# Substitutions in a nanobody designed against RelE

The target is RelE, the toxin of an addiction module from Parcubacteria group bacteria. The site spans a strand near its N-terminus and nearby helices.

Target sequence: MSIKNFEIRFFDEALDFIYQLSEADKAKILAHIKTMETDFDTVYTKLLKSPIRELVVKKYRLLFFIKKNTIYFVRGFIKKSQKTPIQEIHKAEDIYKMMQ

Starting nanobody: QVQLVESGGGLVQAGGSLRLSCAVSGRVSYRNALGWFRQAPGKEREFVATINRVFNYPLYADSVKGRFTISRDTAKNMVFLQMNSLKIEDTALYYCAVVGGGLSLTGVSVSEVIYWGQGTQVTVSS

Folding the sequences together gives this model.
Amino acid sequence: MSIKNFEIRFFDEALDFIYQLSEADKAKILAHIKTMETDFDTVYTKLLKSPIRELVVKKYRLLFFIKKNTIYFVRGFIKKSQKTPIQEIHKAEDIYKMMQ
Amino acid sequence: QVQLVESGGGLVQAGGSLRLSCAVSGRVSYRNALGWFRQAPGKEREFVATINRVFNYPLYADSVKGRFTISRDTAKNMVFLQMNSLKIEDTALYYCAVVGGGLSLTGVSVSEVIYWGQGTQVTVSS
């Protein structure tokens, strides 16, 4: 198991999504994210389309990418189908490209 | 537009306690963390503590962990810093602050602050 210390940052749209959730669900999401900070490889994430990855917590999906040892959460949504909506992946890609 | 007014500073003996308050007026996004920074004479302003409003999760500088506690009263739009087991080295001007940019769970720098209060003096004597 690889141990890495990542910095964690959030973009506005991800924060907006999380803010609206119940305190219990926020706590579950936070617990996963804190584990990603120190033990990233133990947390279930999916590579959707390089460099965009997805964190899965209950019915919630948080899109993120990693740059220079920082995990950036950029999108959040409730899973409605088996596949991540392409428009969510595109929005995450746009944010990635805006970061220089 | 946003104003931060600190109070509760004063003179206290080493080992004592003090509670700082910050009244926040104006609109501050829930995306922005609230916190405390301090500046000792002849030193640079440094991070003390923040609390984010999305997770209600506090962060502390290593030098104050276990001694200081940040909290907030959402209804009254106030932020507090309970300072226990005070040391001479805690002597500083303490600033309430609003932190901009992306919310961090790991650390906060002075460069991320978008609004500052006027400061309240804490002096710890032997």
């Amino acid at each position: 198991m690889s141990i890495k210390n990542f910095e964690i940052r959030f973009f506005d749209e991800a924060l907006d999504f999380i803010y609206q959730l119940s305190e219990a669900d926020k706590a579950k999401i936070l617990a996963h994210i804190k584990t990603m900070e120190t033990d990233f490889d133990t947390v279930y994430t999916k590579l959707l389309k390089s460099p965009i990855r997805e964190l899965v917590v209950k019915k919630y999906r948080l899109l993120f990418f990693i740059k220079k040892n920082t995990i950036y959460f950029v999108r959040g949504f409730i899973k409605k189908s088996q596949k991540t909506p392409i428009q969510e992946i595109h929005k995450a890609e746009d944010i990635y490209k805006m970061m220089q | 537009q946003v104003q931060l007014v600190e109070s509760g500073g004063g003179l206290v003996q080493a080992g004592g306690s003090l509670r700082l308050s910050c009244a926040v007026s104006g609109r501050v996004s829930y995306r922005n963390a609230l916190g405390w920074f301090r500046q000792a004479p002849g030193k640079e302003r440094e991070f003390v503590a923040t609390i984010n409003r999305v997770f209600n999760y506090p962060l502390y500088a290593d030098s104050v962990k276990g001694r200081f506690t940040i909290s907030r009263d959402t209804a009254k739009n106030m932020v507090f810093l309970q300072m226990n087991s005070l040391k001479i080295e805690d002597t500083a001007l303490y600033y309430c602050a609003v932190v901009g940019g992306g919310l961090s769970l790991t650390g906060v720098s002075v460069s991320e602050v978008i609004y500052w209060g006027q400061g309240t003096q804490v002096t710890v004597s032997s």

All structures and outcomes here come from computer prediction rather than experiment. Residues are numbered sequentially along each chain, without an antibody scheme. The binder meets the target through its loops CDR1, CDR2 and CDR3, and each trial alters the incumbent, the best design so far.

## Trial 1: Y30F, F55I, L105V

Problem. Binder Tyr30 (CDR1) hydrogen-bonds to target Asp16, Phe55 (CDR2) nestles among target Phe10, Ile18, Lys26, Ile29 and Leu30, and Leu105 (CDR3) pairs backbones with target Ile8. After Y30F, F55I and L105V, how well does it bind?

Solution. Probably less well, by prediction. The pose shifts. Ile55 keeps its neighbours, but Phe30, lacking a hydroxyl, loses the hydrogen bond, and Val105 leaves the target strand. No single substitution can be blamed.

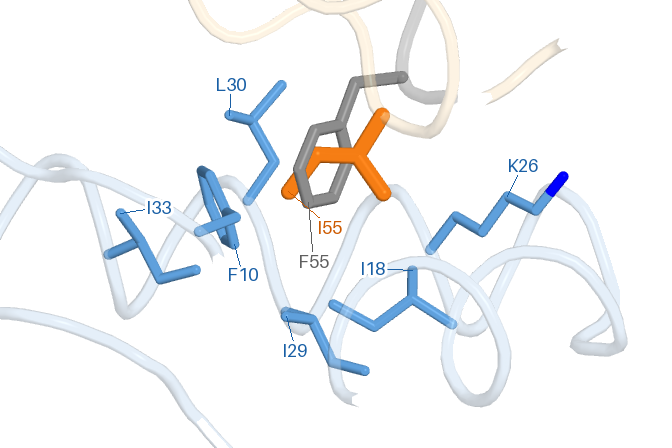
F55I among target Phe10, Ile18, Lys26, Ile29 and Leu30, with the old side chain gray, the new orange and the target blue. These views use one predicted model apiece and draw its polar contacts as dashes; the discussion ignores those that don't recur across predictions.

## Trial 2: Y30T, R31H, N56Y

Problem. Binder Tyr30 lies against target Asp16 and Tyr19, Arg31 forms a salt bridge with Asp16, and Asn56 (CDR2) has no consistent partner. Are Y30T, R31H and N56Y bad news for binding?

Solution. Yes, predicted binding is far worse, with no reliable placement of the binder. Losing a ring and a charge together may unseat CDR1, though N56Y could contribute.

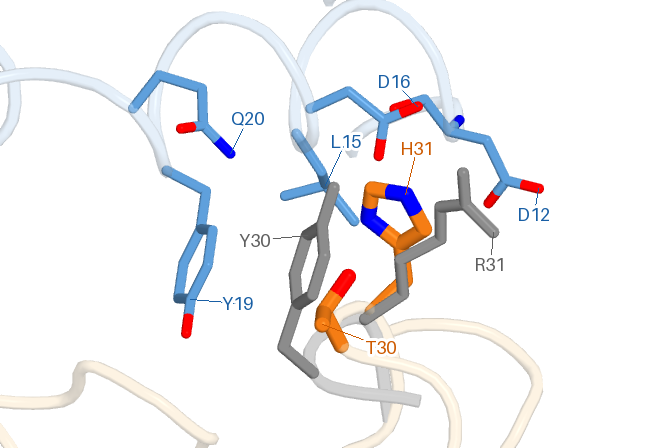
Y30T and R31H, overlaid on the earlier pose, near target Asp12, Asp16 and Tyr19.

## Trial 3: G107R

Problem. Binder Gly107 in CDR3 only grazes target Arg9. Is binding lost with G107R?

Solution. No, the prediction is a gain, and this becomes the incumbent. Arg107 forms a salt bridge with target Glu7, and binder Ser104 gains a hydrogen bond to the target's Ile8 backbone. The long, positive side chain probably helps fasten the loop to the strand.

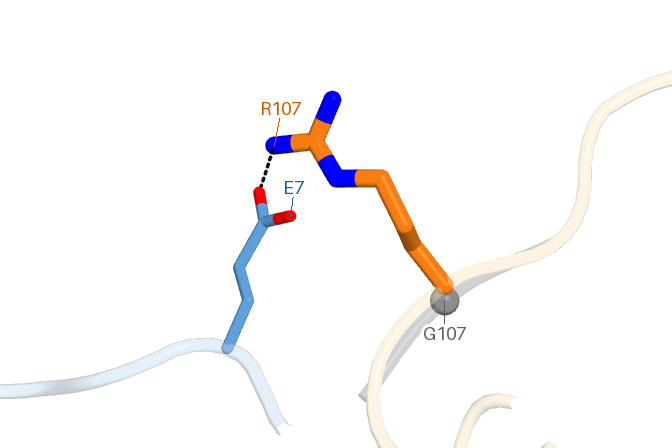
G107R beside target Glu7.

## Trial 4: V54L

Problem. Binder Val54 in CDR2 touches target Leu15, Ile18 and Tyr19, and its backbone hydrogen-bonds to target Lys26. Does V54L improve the binder?

Solution. It appears not; predicted binding worsens. Leu54 keeps the packing but loses the Lys26 bond, and binder Phe55 parts from target Ile29. The longer side chain may prop the loop away.

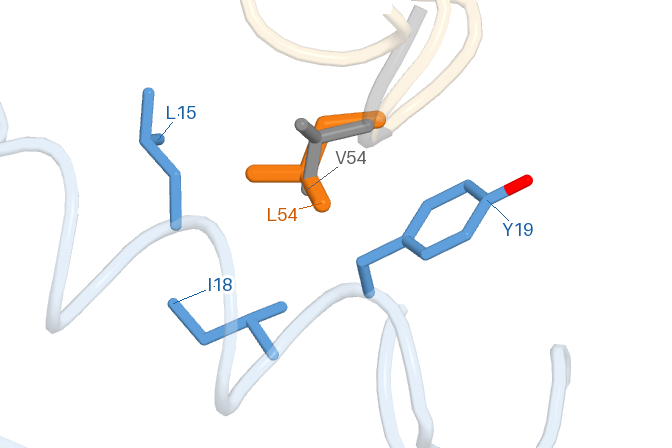
V54L against target Leu15, Ile18 and Tyr19.

## Trial 5: L105F

Problem. Binder Leu105 pairs backbones with target Ile8 and touches Ile8, Phe10 and Leu30. How does binding fare after L105F?

Solution. It is expected to weaken. Phe105 reaches further, to target Ile33, Lys34 and Glu37, but binder positions 104 to 106 lose their hydrogen bonds to the Ile8 backbone. The ring seems to win contact at the cost of strand pairing.

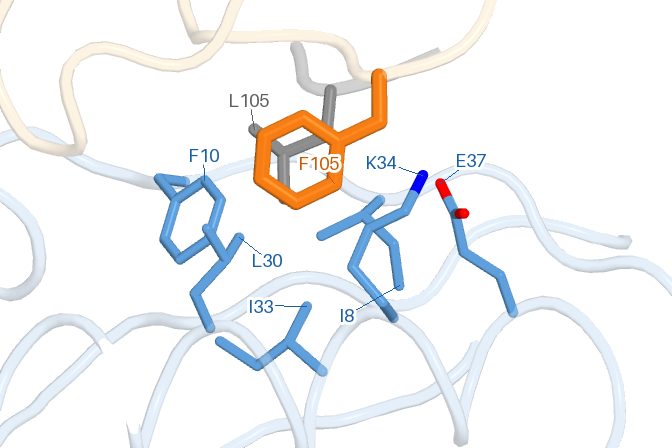
L105F among target Ile8, Phe10, Leu30 and Ile33.

## Trial 6: Y30H

Problem. Binder Tyr30 hydrogen-bonds to target Asp16 and rests against Asp16 and Tyr19. Is Y30H bad news?

Solution. Neither good nor bad, in the prediction, so the incumbent stays. His30 still bonds to Asp16 and touches Tyr19, suggesting that a smaller polar ring suffices.

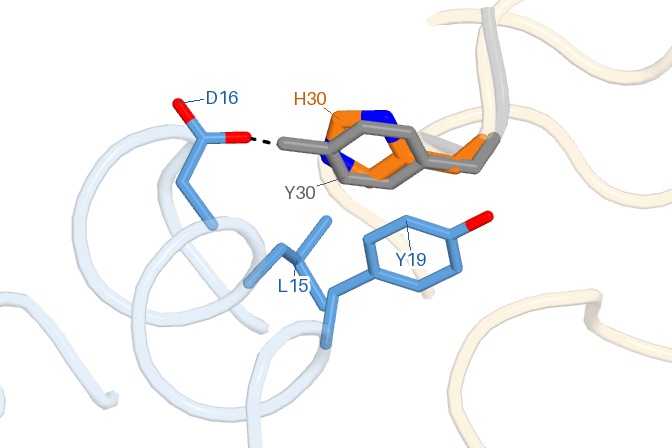
Y30H beside target Asp16 and Tyr19.

## Trial 7: L103M

Problem. Binder Leu103 in CDR3 pairs backbones with target Phe10 and covers Phe10 and Leu15. Is binding lost with L103M?

Solution. No, modelled binding is preserved, and the incumbent stays. Met103 makes the same contacts, plausibly because it is similarly sized and nonpolar.

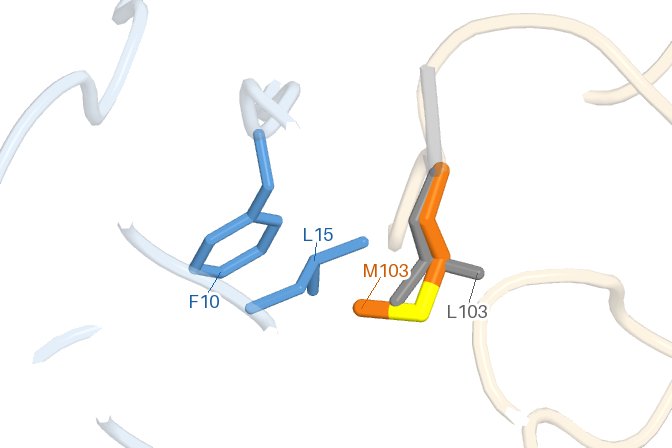
L103M against target Phe10 and Leu15.

## Trial 8: R31N, L103W, L105M

Problem. Binder Arg31 forms salt bridges with target Asp12 and Asp16, while Leu103 and Leu105 line the target strand. Do R31N, L103W and L105M improve the binder?

Solution. It appears not; predicted binding is much worse. Asn31 offers Asp16 a neutral hydrogen bond. Trp103 and Met105 stay paired with the strand, but binder Gly102 and Thr106 lose hydrogen bonds to target Arg9 and Ile8. Crowding in CDR3 is one possible cause.

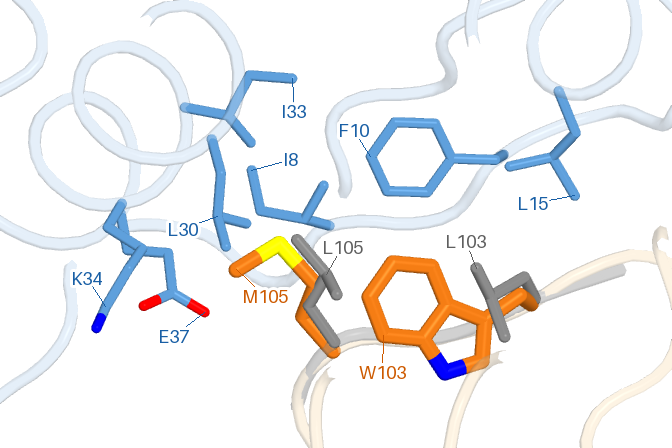
L103W and L105M near target Ile8, Phe10, Leu15 and Leu30.

## Trial 9: Y30H, N52D, R53Q

Problem. Binder Tyr30 bonds to target Asp16. In CDR2, Asn52 has no lasting target contact and Arg53 just brushes target Tyr19. After Y30H, N52D and R53Q, how well does it bind?

Solution. Probably better, by prediction, and this becomes the incumbent. His30 keeps the bond, while Asp52 and Gln53 remain peripheral, so contacts do not explain the gain. Y30H alone is neutral, which points to the CDR2 substitutions or the combination.

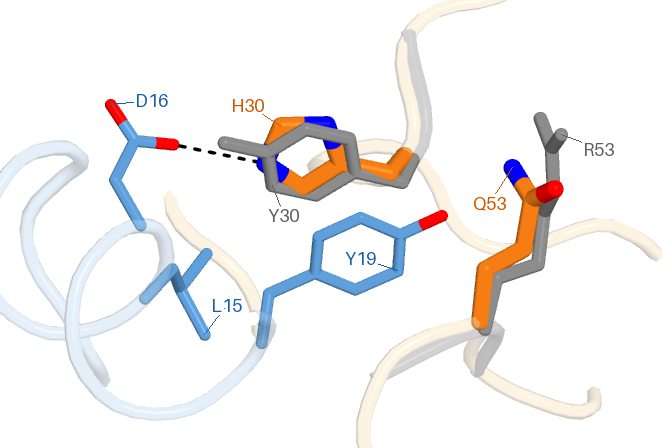
Y30H and R53Q near target Asp16 and Tyr19.

## Trial 10: R31Y, T106Q, R107K

Problem. Binder Arg31 pairs with target Asp12 and Asp16, Thr106 hydrogen-bonds to the target's Ile8 backbone, and Arg107 pairs with target Glu7. Are R31Y, T106Q and R107K bad news?

Solution. Yes, computed binding falls. Gln106 adds a hydrogen bond to target Glu37, and Lys107 keeps its salt bridge but packs less. Tyr31 has no polar link to the aspartates, and binder Ser104 releases Ile8. These losses may outweigh the new bond.

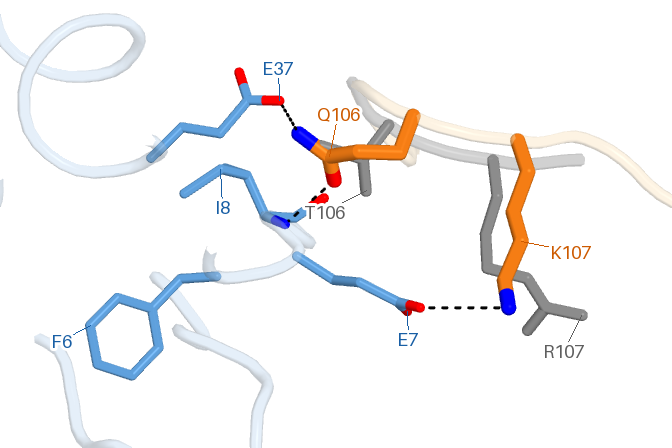
T106Q and R107K near target Glu7, Ile8 and Glu37.

## Trial 11: Q53M, Y57I, L105I

Problem. Binder Gln53 skims target Tyr19, Tyr57 (CDR2) touches target Leu30 and hydrogen-bonds to Lys34, and Leu105 lines the target strand. Is binding lost with Q53M, Y57I and L105I?

Solution. Yes, it is predicted to decline. Met53 and Ile105 preserve the old contacts, but Ile57 loses Lys34, and binder Phe55 slips from target Lys26 and Ile29. A looser CDR2 is the likely, though unisolated, cause.

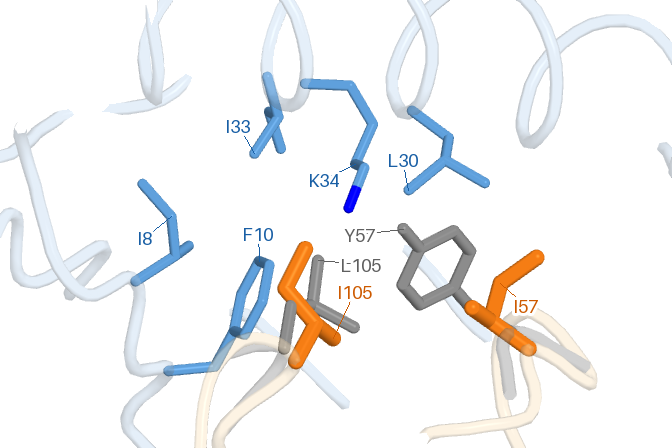
Y57I and L105I near target Ile8, Phe10, Leu30 and Lys34.

## Trial 12: V54F

Problem. Binder Val54 sits against target Ile18 and Tyr19, its backbone bonded to Lys26. Does V54F improve the binder?

Solution. It appears not; predicted binding drops sharply. Phe54 touches target Leu15 and Tyr19 but loses Ile18 and Lys26, and binder His30 loses its bond to target Asp16. Together with V54L, this suggests little room beyond valine.

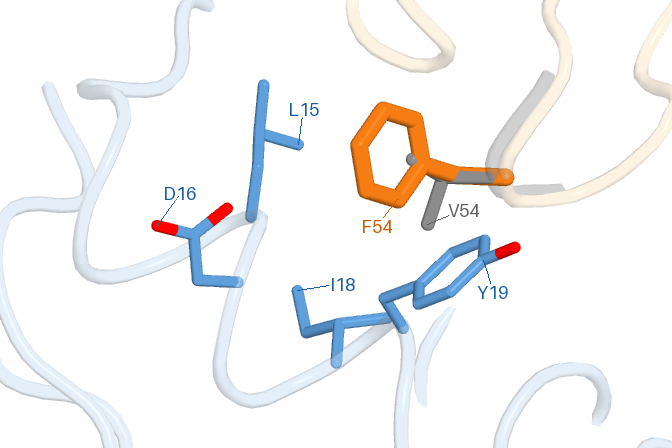
V54F near target Leu15, Ile18 and Tyr19.

## Trial 13: R31N

Problem. Binder Arg31 forms salt bridges with target Asp12 and Asp16 and touches Leu15. How does binding fare after R31N alone?

Solution. About as well as before, by prediction, so the incumbent stays. Asn31 keeps the packing and hydrogen-bonds to Asp16. The charge seems dispensable, which turns suspicion in trial 8 toward CDR3.

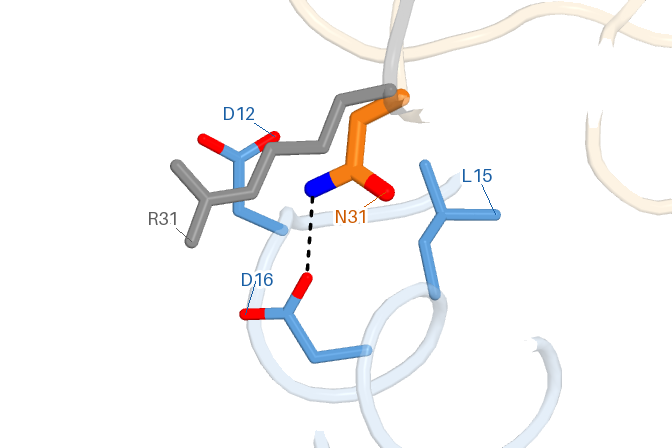
R31N beside target Asp12, Leu15 and Asp16.

## Trial 14: Q53V, F55E, L105V

Problem. Binder Gln53 is peripheral, Phe55 fills the largely nonpolar patch around target Phe10, Ile18 and Ile29, and Leu105 pairs with target Ile8. Are Q53V, F55E and L105V bad news?

Solution. Yes, predicted binding is far poorer, and no dependable pose emerges. Burying glutamate among nonpolar side chains should be costly, but L105V, also present in trial 1, may share responsibility.

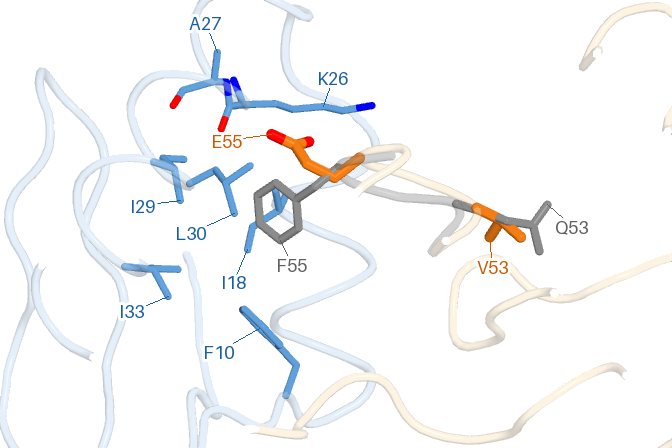
F55E and Q53V, overlaid on the earlier pose, with target Phe10, Ile18, Ile29 and Leu30.

## Trial 15: R31N, L103M, T106L

Problem. Binder Arg31 engages the target aspartates, Leu103 covers target Phe10, and Thr106 touches target Glu7, Ile8 and Glu37 while bonding to the Ile8 backbone. Is binding lost with R31N, L103M and T106L?

Solution. Yes, modelled binding declines. Asn31 and Met103 keep their partners, but Leu106 touches only Glu7, and binder Ser104 also releases Ile8. Since R31N and L103M are each neutral alone, the loss of threonine's hydroxyl is the leading suspect.

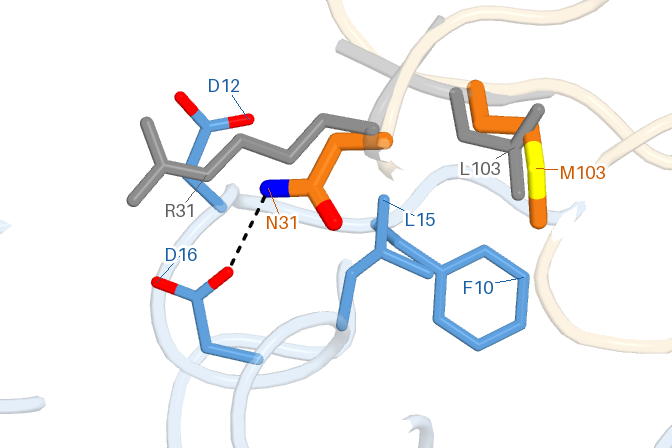
R31N and L103M near target Phe10, Asp12, Leu15 and Asp16.

## Trial 16: R31E, G102D, R107M

Problem. Binder Arg31 and Arg107 pair with target carboxylates, and the backbone of Gly102 hydrogen-bonds to target Arg9. Do R31E, G102D and R107M improve the binder?

Solution. It appears not; predicted binding is much worse, and the pose is uncertain. Glu31 would face like charges, Met107 cannot form a salt bridge, and Asp102 may strain the loop. Their effects cannot be separated.

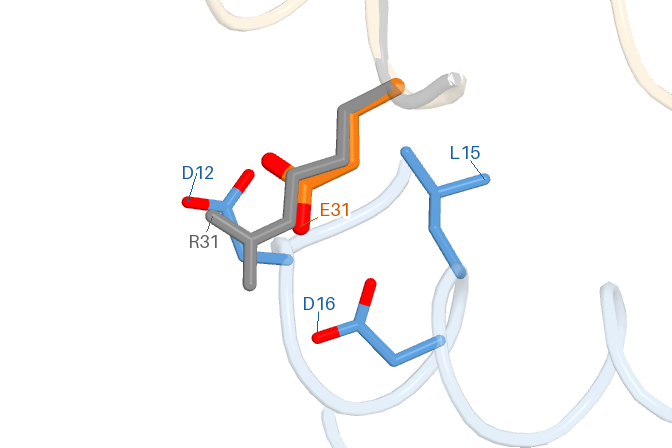
R31E, overlaid on the earlier pose, near target Asp12 and Asp16.

## Trial 17: S104E

Problem. Binder Ser104 hydrogen-bonds to the target's Ile8 backbone and touches Arg9. After S104E, how well does it bind?

Solution. Probably less well, by prediction. Glu104 gains a salt bridge with Arg9, but the hydrogen bonds from binder positions 102, 104 and 106 to the strand disappear. That network seems worth more than the charge pair.

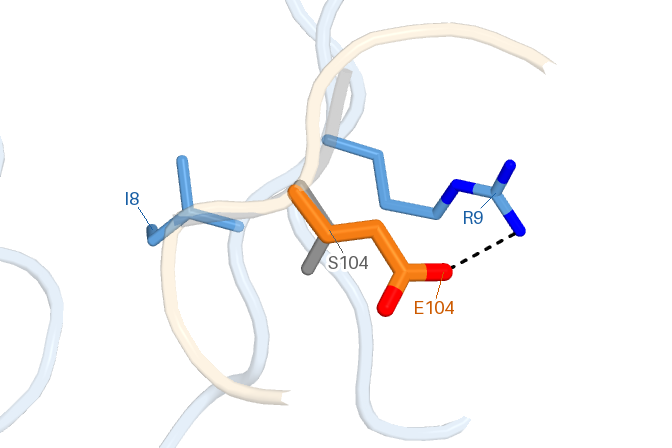
S104E beside target Ile8 and Arg9.

## What this target wants

The best design comes from trial 9 and carries Y30H, N52D, R53Q and G107R. Its interface is modelled with confidence, and its predicted binding is far better than the starting nanobody's.

Final sequence: QVQLVESGGGLVQAGGSLRLSCAVSGRVSHRNALGWFRQAPGKEREFVATIDQVFNYPLYADSVKGRFTISRDTAKNMVFLQMNSLKIEDTALYYCAVVGGGLSLTRVSVSEVIYWGQGTQVTVSS

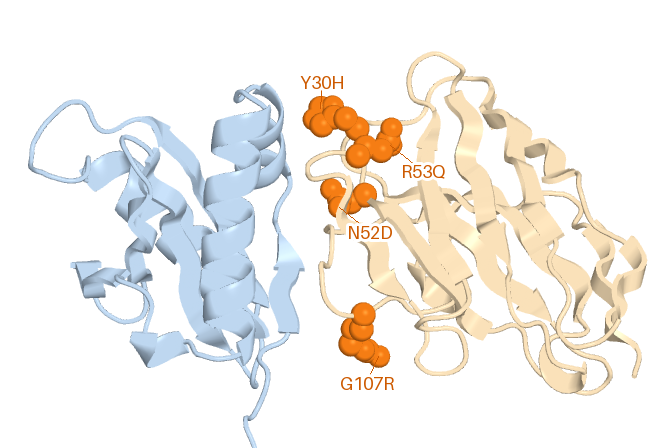
The final complex, with the target pale blue, the binder pale orange and the altered side chains as orange spheres.

The predictions favor a CDR3 that pairs with the target strand from Ile8 to Phe10. That means leucine or methionine at binder position 103, leucine at 105, small hydroxyl side chains at 104 and 106, and arginine at 107 to meet target Glu7. Binder Gly102 and Glu112 engage target Arg9.

In CDR2, they favor a compact Val54, Phe55 in the nonpolar patch and Tyr57 reaching target Lys34, though the last two are varied only alongside other substitutions. In CDR1, they favor hydrogen-bond donors facing target Asp16: tyrosine or histidine at 30, and arginine or asparagine at 31.

They count against extra bulk at binder positions 54 and 105 and, less certainly, acidic side chains at 31 and 55. New contacts that cost hydrogen bonds to the target strand are predicted to be a poor trade.